Client: The target is a PqqD family protein of the HPr-rel-A system, from Actinomycetes: MTLRPRAQVTMTRADDGMVVLDERTGRYWQLNHSAAYMLERLVDGDTVDQVAEHVAASAGVDTADVRSDVDAFIGRLRHAGLIAE

The starting nanobody is: QVQLVESGGGSVQAGGSLRLSCAASGTFFRLSPVGWFRQAPGKEREGVAALRVFPRATYYADSVKGRFTVSLDNAKNTVYLQMNSLKPEDTALYYCAAGFLGGDLWDVPEEYDYWGQGTQVTVSA

This is the structural model for those sequences.
């Protein structure tokens, strides 16, 4: 999946996370380390399965559970209006 | 899938203290952003406290400022709500909530993606 932020969305990486600003609305969000990692991988072109597999192996948890979290994350980004349709 | 489990609720007399815990499992998901909410019978769910870790910030409802403290133990991936000087009006079902995105609206339930089942706190006069 190729996930694209909207043009007016600014993403600023920092040590433990990321700040995302929607310049259109002035709303902002703080992403923790896990969310920032997932967002960067998906924007770089990794598939949901690839992200889930890497995270699951790193964390020692079930890939299916991580896949569900990645899908929920994408849904949250869409609901917040942060990614292009 | 992230699972949130609250604990530490119970019954206490006014002026007493309780410490609520919220632990996350089921992924490498770190607890932040986190919010604590409560709902008393016949009332709407209200925000009590919230924590962000980057940059670190804490938020409190006016009714609990100075009495409640939210904190995080990274090693245990557990968030705490220390409740001191408890009053009968603090009686409620307390929920832990967490999300992928920590929005600027800390006390809005729709801003959180995962919720626990709640733990009951009862404060008698």
């Amino acid at each position: 999946m190729t996930l694209r932020p909207r043009a007016q969305v600014t993403m600023t990486r920092a040590d433990d996370g990321m700040v995302v600003l929607d310049e259109r609305t002035g709303r902002y969000w703080q992403l923790n380390h896990s969310a920032a990692y997932m967002l960067e991988r998906l924007v770089d072109g990794d598939t949901v399965d690839q992200v889930a597999e890497h995270v699951a192996a790193s964390a020692g948890v079930d890939t299916a559970d991580v896949r569900s979290d990645v899908d929920a994350f994408i849904g949250r980004l869409r609901h917040a209006g942060l990614i292009a349709e | 899938q992230v699972q949130l489990v609250e604990s530490g609720g119970g019954s206490v007399q006014a002026g007493g203290s309780l410490r609520l815990s919220c632990a996350a499992s089921g992924t490498f998901f770190r607890l932040s952003p986190v919010g604590w909410f409560r709902q008393a019978p016949g009332k709407e769910r209200e925000g009590v406290a919230a924590l962000r870790v980057f940059p670190r910030a804490t938020y409190y409802a006016d009714s609990v400022k100075g009495r409640f403290t939210v904190s995080l133990d990274n090693a245990k991936n557990t968030v705490y709500l220390q409740m001191n000087s408890l009053k009968p009006e603090d009686t409620a079902l307390y929920y832990c909530a967490a999300g992928f995105l920590g929005g600027d609206l800390w006390d809005v339930p729709e801003e959180y993606d995962y919720w626990g089942q709640g733990t009951q706190v009862t404060v008698s006069a």

Consultant: All structures and binding effects here are computed estimates that await experimental confirmation.

Client: The first trial is L101->P + D104->H, numbering sequentially. In the binder's CDR3, L101 packs against target W29, L31, R76 and L77, while D104 salt-bridges target R27 and touches Y28. Predicted gain, loss or neutral?

Consultant: A large predicted loss, with no reliable pose. Proline may distort the loop and histidine drops the negative charge, but their effects are inseparable.

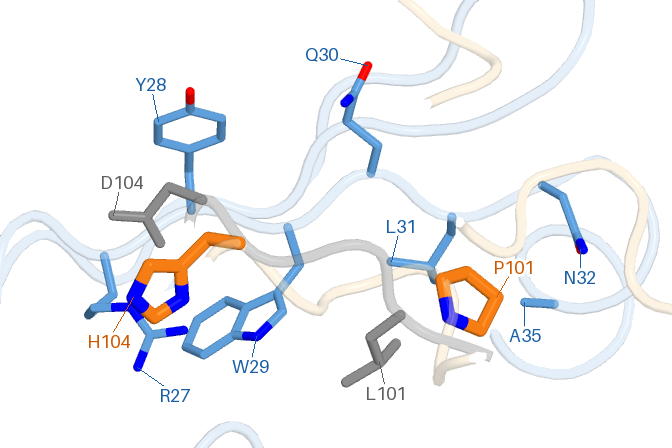
L101->P + D104->H overlaid on the earlier pose, with old side chains gray, new ones orange and target residues, including R27, W29 and L31, blue. The close-ups each come from a single predicted structure, whose polar contacts are dashed; some don't hold up in repeat predictions, and the text doesn't count them.

Client: How does predicted affinity change with D104->W alone, replacing the partner of target R27?

Consultant: It falls, and the binder's placement becomes uncertain. Tryptophan cannot form the salt bridge, which probably matters.

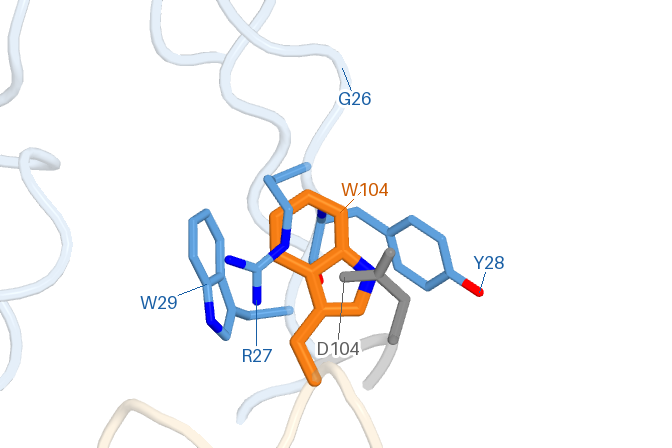
D104->W overlaid on the earlier pose near target R27 and Y28.

Client: In CDR3, F100 rests on target M38, D69, A72 and F73, and Y114 hydrogen-bonds to D69. Does F100->W + Y114->E leave binding intact?

Consultant: No, predicted binding suffers, and no dependable pose emerges. Glutamate might repel target D69, though either mutation could be responsible.

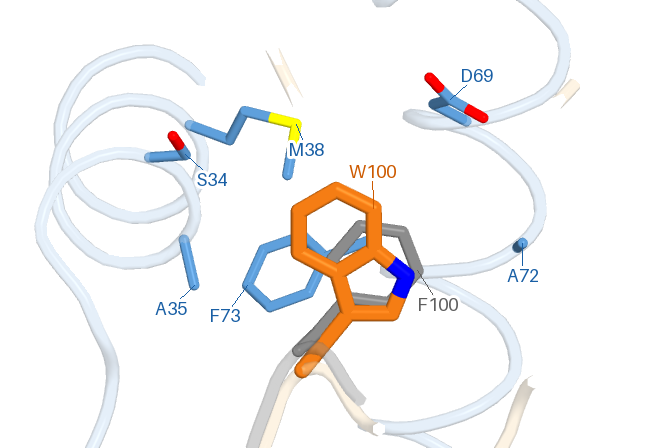
F100->W near target M38, D69 and F73.

Client: How would you label L101->Y, where leucine meets target W29, L31, R76 and L77?

Consultant: A predicted loss, without a trustworthy pose. This largely hydrophobic patch may fit leucine better than a bigger, polar-tipped ring.

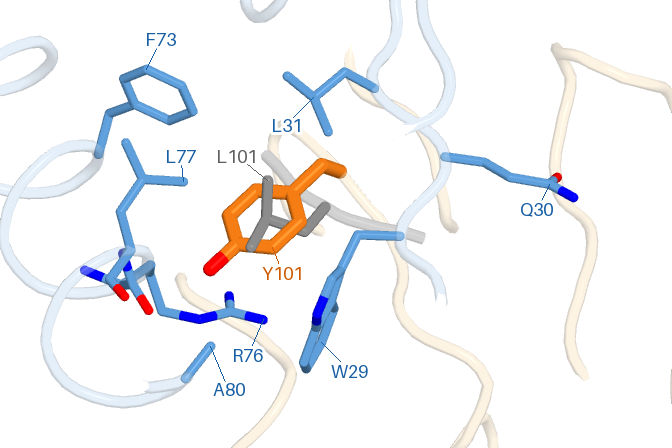
L101->Y near target W29, L31 and L77.

Client: What does D104->G do to affinity, removing the side chain paired with target R27?

Consultant: Predicted affinity falls. The binder sits differently, with G104 only grazing target N32. Both large and tiny replacements lose, suggesting that the aspartate's charge helps anchor the loop.

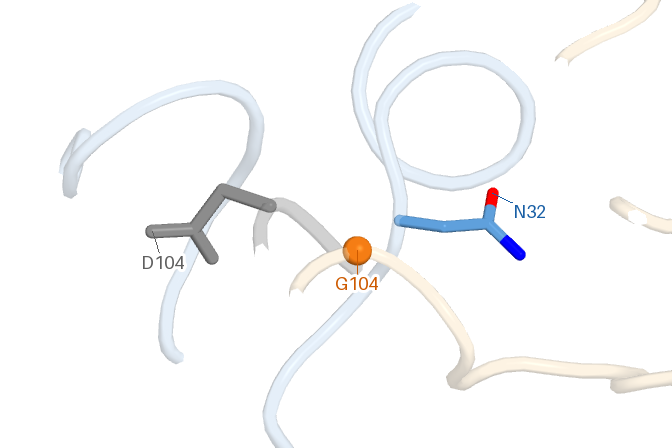
D104->G near target N32, with the old binder overlaid on the new pose.

Client: T27 in the binder's CDR1 brushes target V61 and D69, F100 contacts M38 and F73, and G102 in CDR3 hydrogen-bonds backbone to backbone with target Q30. Does binding survive T27->N + F100->Y + G102->K?

Consultant: It is predicted to weaken, and the pose is unresolved. A buried hydroxyl or a long lysine could be costly, but neither is isolated.

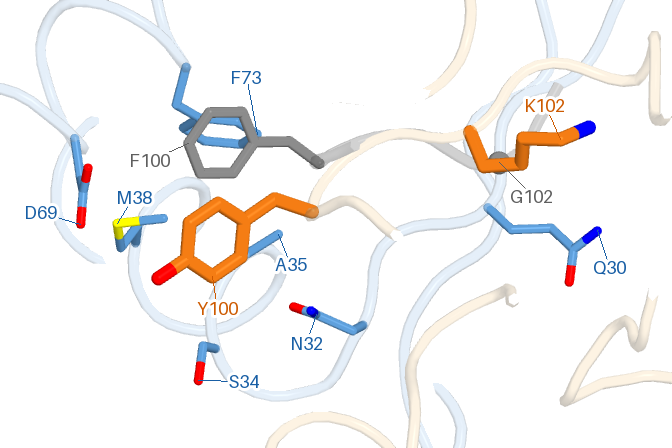
F100->Y and G102->K near target Q30, M38 and F73.

Client: R52 in the binder's CDR2 leans on target Q30, while F100 and L101 cover the patches around target F73 and L31. Is R52->D + F100->S + L101->F a gain or a loss?

Consultant: A large predicted loss, with no credible placement. Serine gives up hydrophobic surface and phenylalanine may crowd its site; the charge reversal could also contribute.

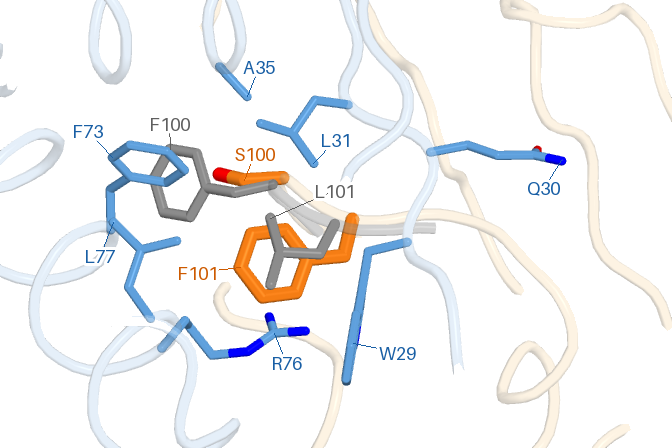
L101->F and F100->S near target W29, L31 and F73.

Client: Where does affinity go with F100->I + G102->Y, changing the ring against target F73 and the glycine bonded to target Q30?

Consultant: Down, in the prediction, and the pose is unreliable. Isoleucine may underfill its site, or tyrosine may obstruct the backbone pairing.

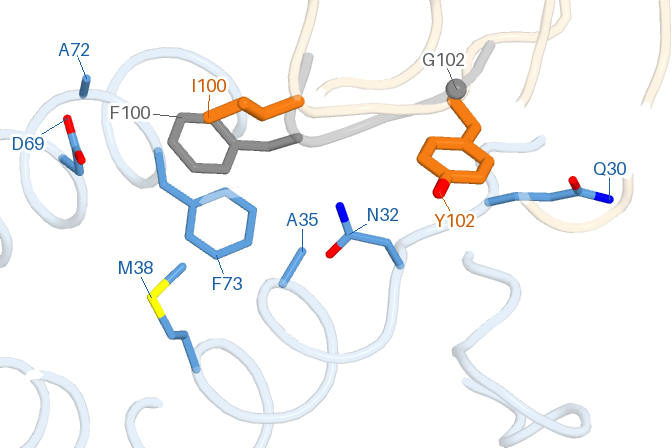
F100->I and G102->Y near target Q30, M38 and F73.

Client: Does L101->K + D104->F preserve binding, given leucine's packing on target W29 and L31 and aspartate's bridge to target R27?

Consultant: No, predicted binding drops sharply, leaving no convincing pose. Putting charge on a hydrophobic patch while removing it beside arginine plausibly mismatches both sites.

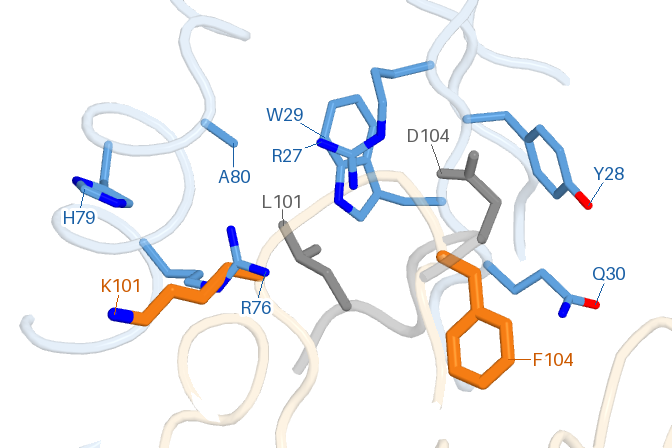
L101->K + D104->F overlaid on the earlier pose near target R27, W29 and R76.

Client: E111 in CDR3 salt-bridges target R27 and R76, and has a backbone hydrogen bond to R76. How do you label E111->D?

Consultant: A predicted gain, so this becomes the reference. D111 gives up the R76 salt bridge, keeps the other interactions and packs against target W29. Binder D104 also adds packing on target R27. The shorter acid may let the loop settle closer.

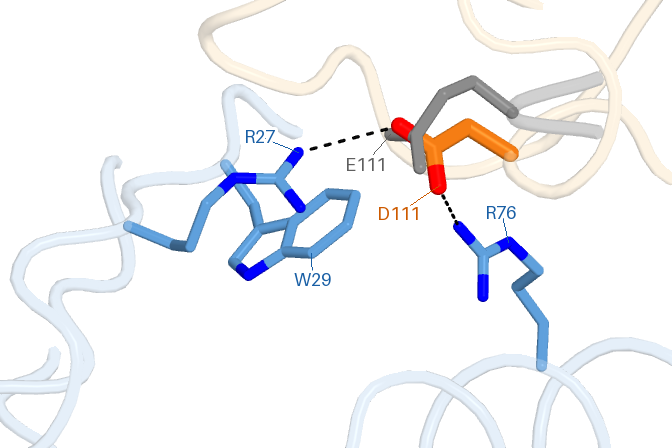
E111->D near target R27, W29 and R76.

Client: In this reference, F100 touches target M38, A72 and F73. How does affinity respond to F100->W alone?

Consultant: Predicted affinity falls steeply, and the pose is uncertain. The larger ring may not fit with the rest of the binder as it stands.

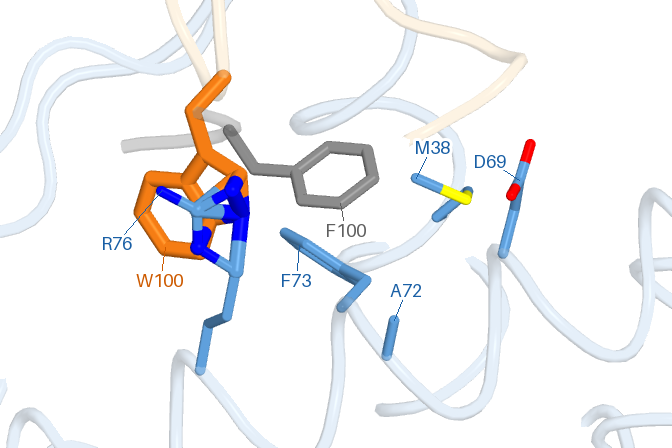
F100->W near target M38, A72 and F73.

Client: F28 in the binder's CDR1 now packs against target V61, D65 and V66, with a backbone hydrogen bond to D69. F100 still meets M38, A72 and F73. Does F28->I + F100->W leave binding intact?

Consultant: Yes, predicted binding improves greatly, and both mutations enter the reference. I28 contacts target V55 and V61, W100 contacts M38, D69, F73 and R76, and binder T27 gains a hydrogen bond to D69. Since tryptophan alone loses, the smaller residue at 28 may let the loops accommodate it. F28->I has no trial of its own, so its separate effect is unknown.

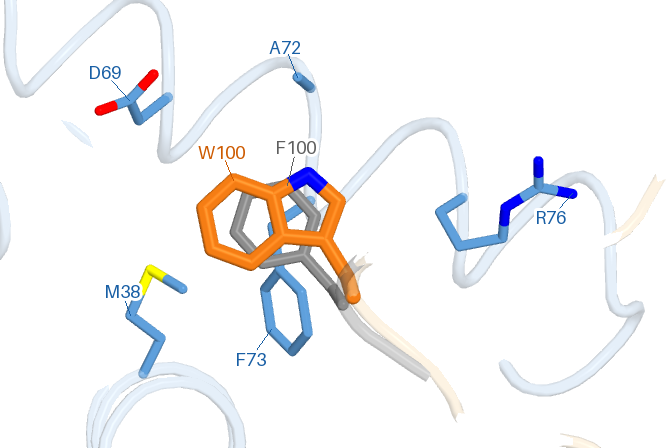
F100->W near target M38, D69, F73 and R76.

Client: Binder T27 and R52 now hydrogen-bond to target D69 and Q30 respectively, and L101 keeps its patch around target L31. Gain, loss or neutral for T27->V + R52->L + L101->P?

Consultant: A large predicted loss, with no settled pose. Valine and leucine side chains cannot hydrogen-bond, and proline may bend CDR3; any of these could explain it.

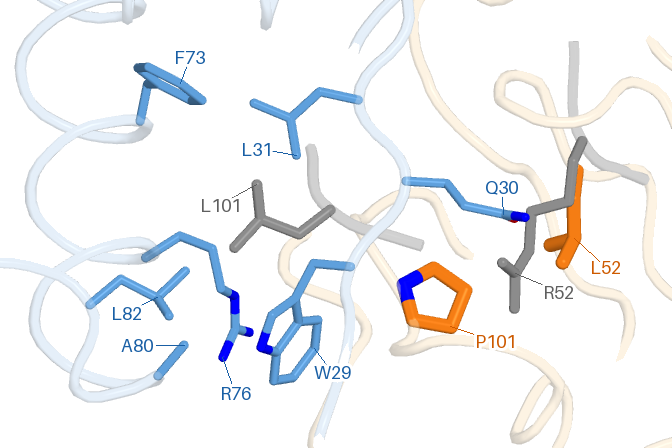
L101->P and R52->L overlaid on the earlier pose near target W29, Q30 and L31.

Client: Binder D104 and D111 both salt-bridge target R27. D104 also pairs with the backbone of target Y28, and D111 touches W29. What happens to affinity with D104->N + D111->E?

Consultant: Predicted affinity falls markedly. N104 retains only packing on Y28, while E111 bridges R27 and R76 and still touches W29. Binder S32 and V53 lose contact with target N32, and R52 loses its bond to Q30. Neutralizing 104 and undoing the earlier gain at 111 probably both hurt.

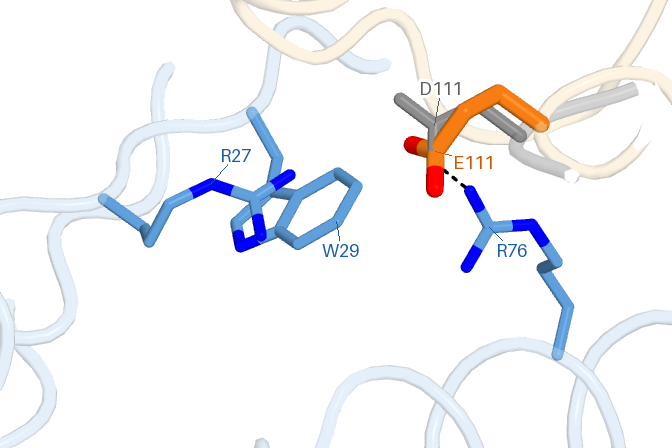
D111->E near target R27, W29 and R76.

Client: L101 sits against target W29, L31, R76 and L77, while Y112 in CDR3 only skims R76. Does binding hold with L101->V + Y112->N?

Consultant: No, it is predicted to be far weaker, with no dependable pose. Valine may be too short, though Y112 could matter for the loop's shape.

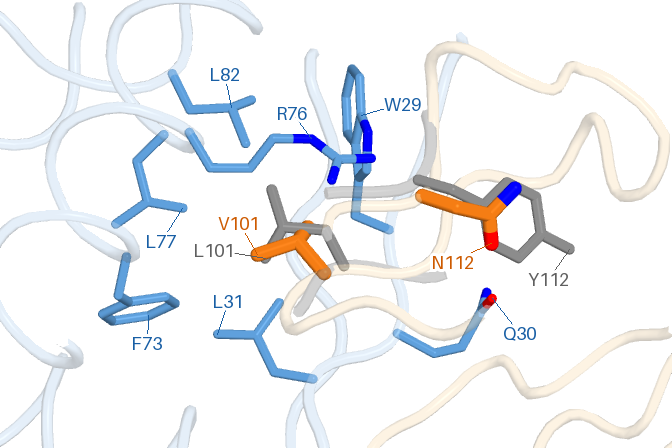
L101->V + Y112->N near target W29, L31 and R76.

Client: In CDR2, V53 touches target N32, and F54 lies against A14, D16, G17, M18 and N32. Binder G102 pairs with target Q30. How do you label V53->R + F54->S + G102->S?

Consultant: A predicted gain, and all are carried forward. R53 hardly reaches N32, while S54 touches it and hydrogen-bonds to the backbone of target D16. S102 keeps the backbone bond and adds packing on Q30, which binder R52 now packs against and P55 leaves. Small polar side chains may suit this polar edge, but no mutation can be credited individually.

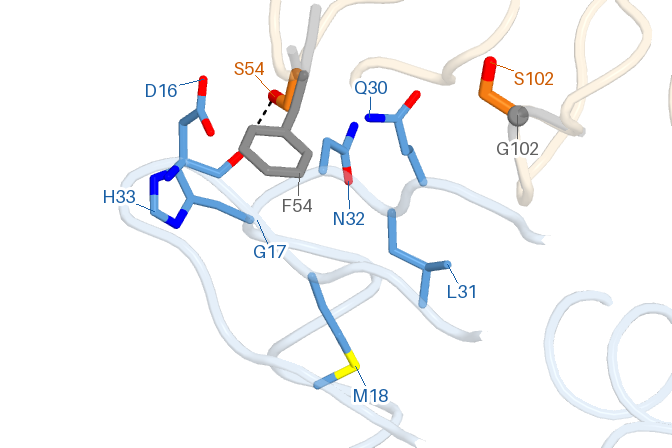
F54->S and G102->S near target D16, Q30 and N32.

Client: Which design is best overall?

Consultant: That one, with a confidently modelled interface and far better predicted binding than the start. It carries F28->I + V53->R + F54->S + F100->W + G102->S + E111->D: QVQLVESGGGSVQAGGSLRLSCAASGTIFRLSPVGWFRQAPGKEREGVAALRRSPRATYYADSVKGRFTVSLDNAKNTVYLQMNSLKPEDTALYYCAAGWLSGDLWDVPEDYDYWGQGTQVTVSA

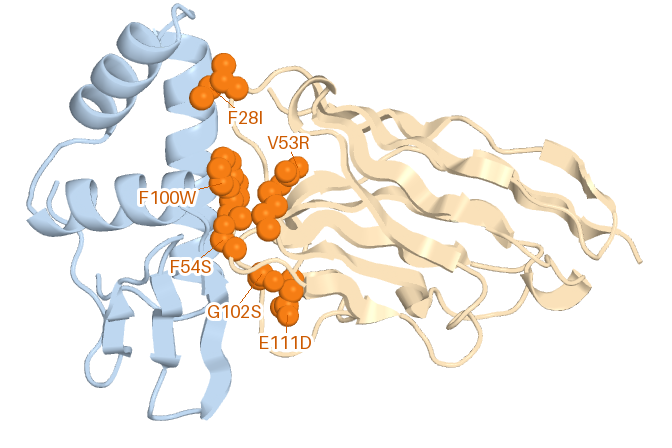
The final complex, with the target pale blue, the binder pale orange and side chains differing from the start as orange spheres.

Client: What does this target want from a binder?

Consultant: The predictions favor a CDR3 that lies along the target strand from R27 to L31 and reaches the helix bearing F73 and R76. They favor leucine at binder 101 for the W29, L31 and L77 patch, aspartates at 104 and 111 for target R27, and a small residue at 102 for backbone pairing with Q30. Binder D113 supplies a salt bridge to target R76.

Position 100 appears to need an aromatic ring against target M38 and F73, with tryptophan favored only alongside I28. In CDR1, I28 and F29 cover hydrophobic surface around target V61 and V55, and T27 bonds to D69. In CDR2, polar R52 and S54 meet target Q30 and D16.

The predictions argue against removing the charge at 104, enlarging 100 on its own, or replacing L101. Bulky residues at 102 also look risky, although that evidence, like most at 101, comes from combined mutations.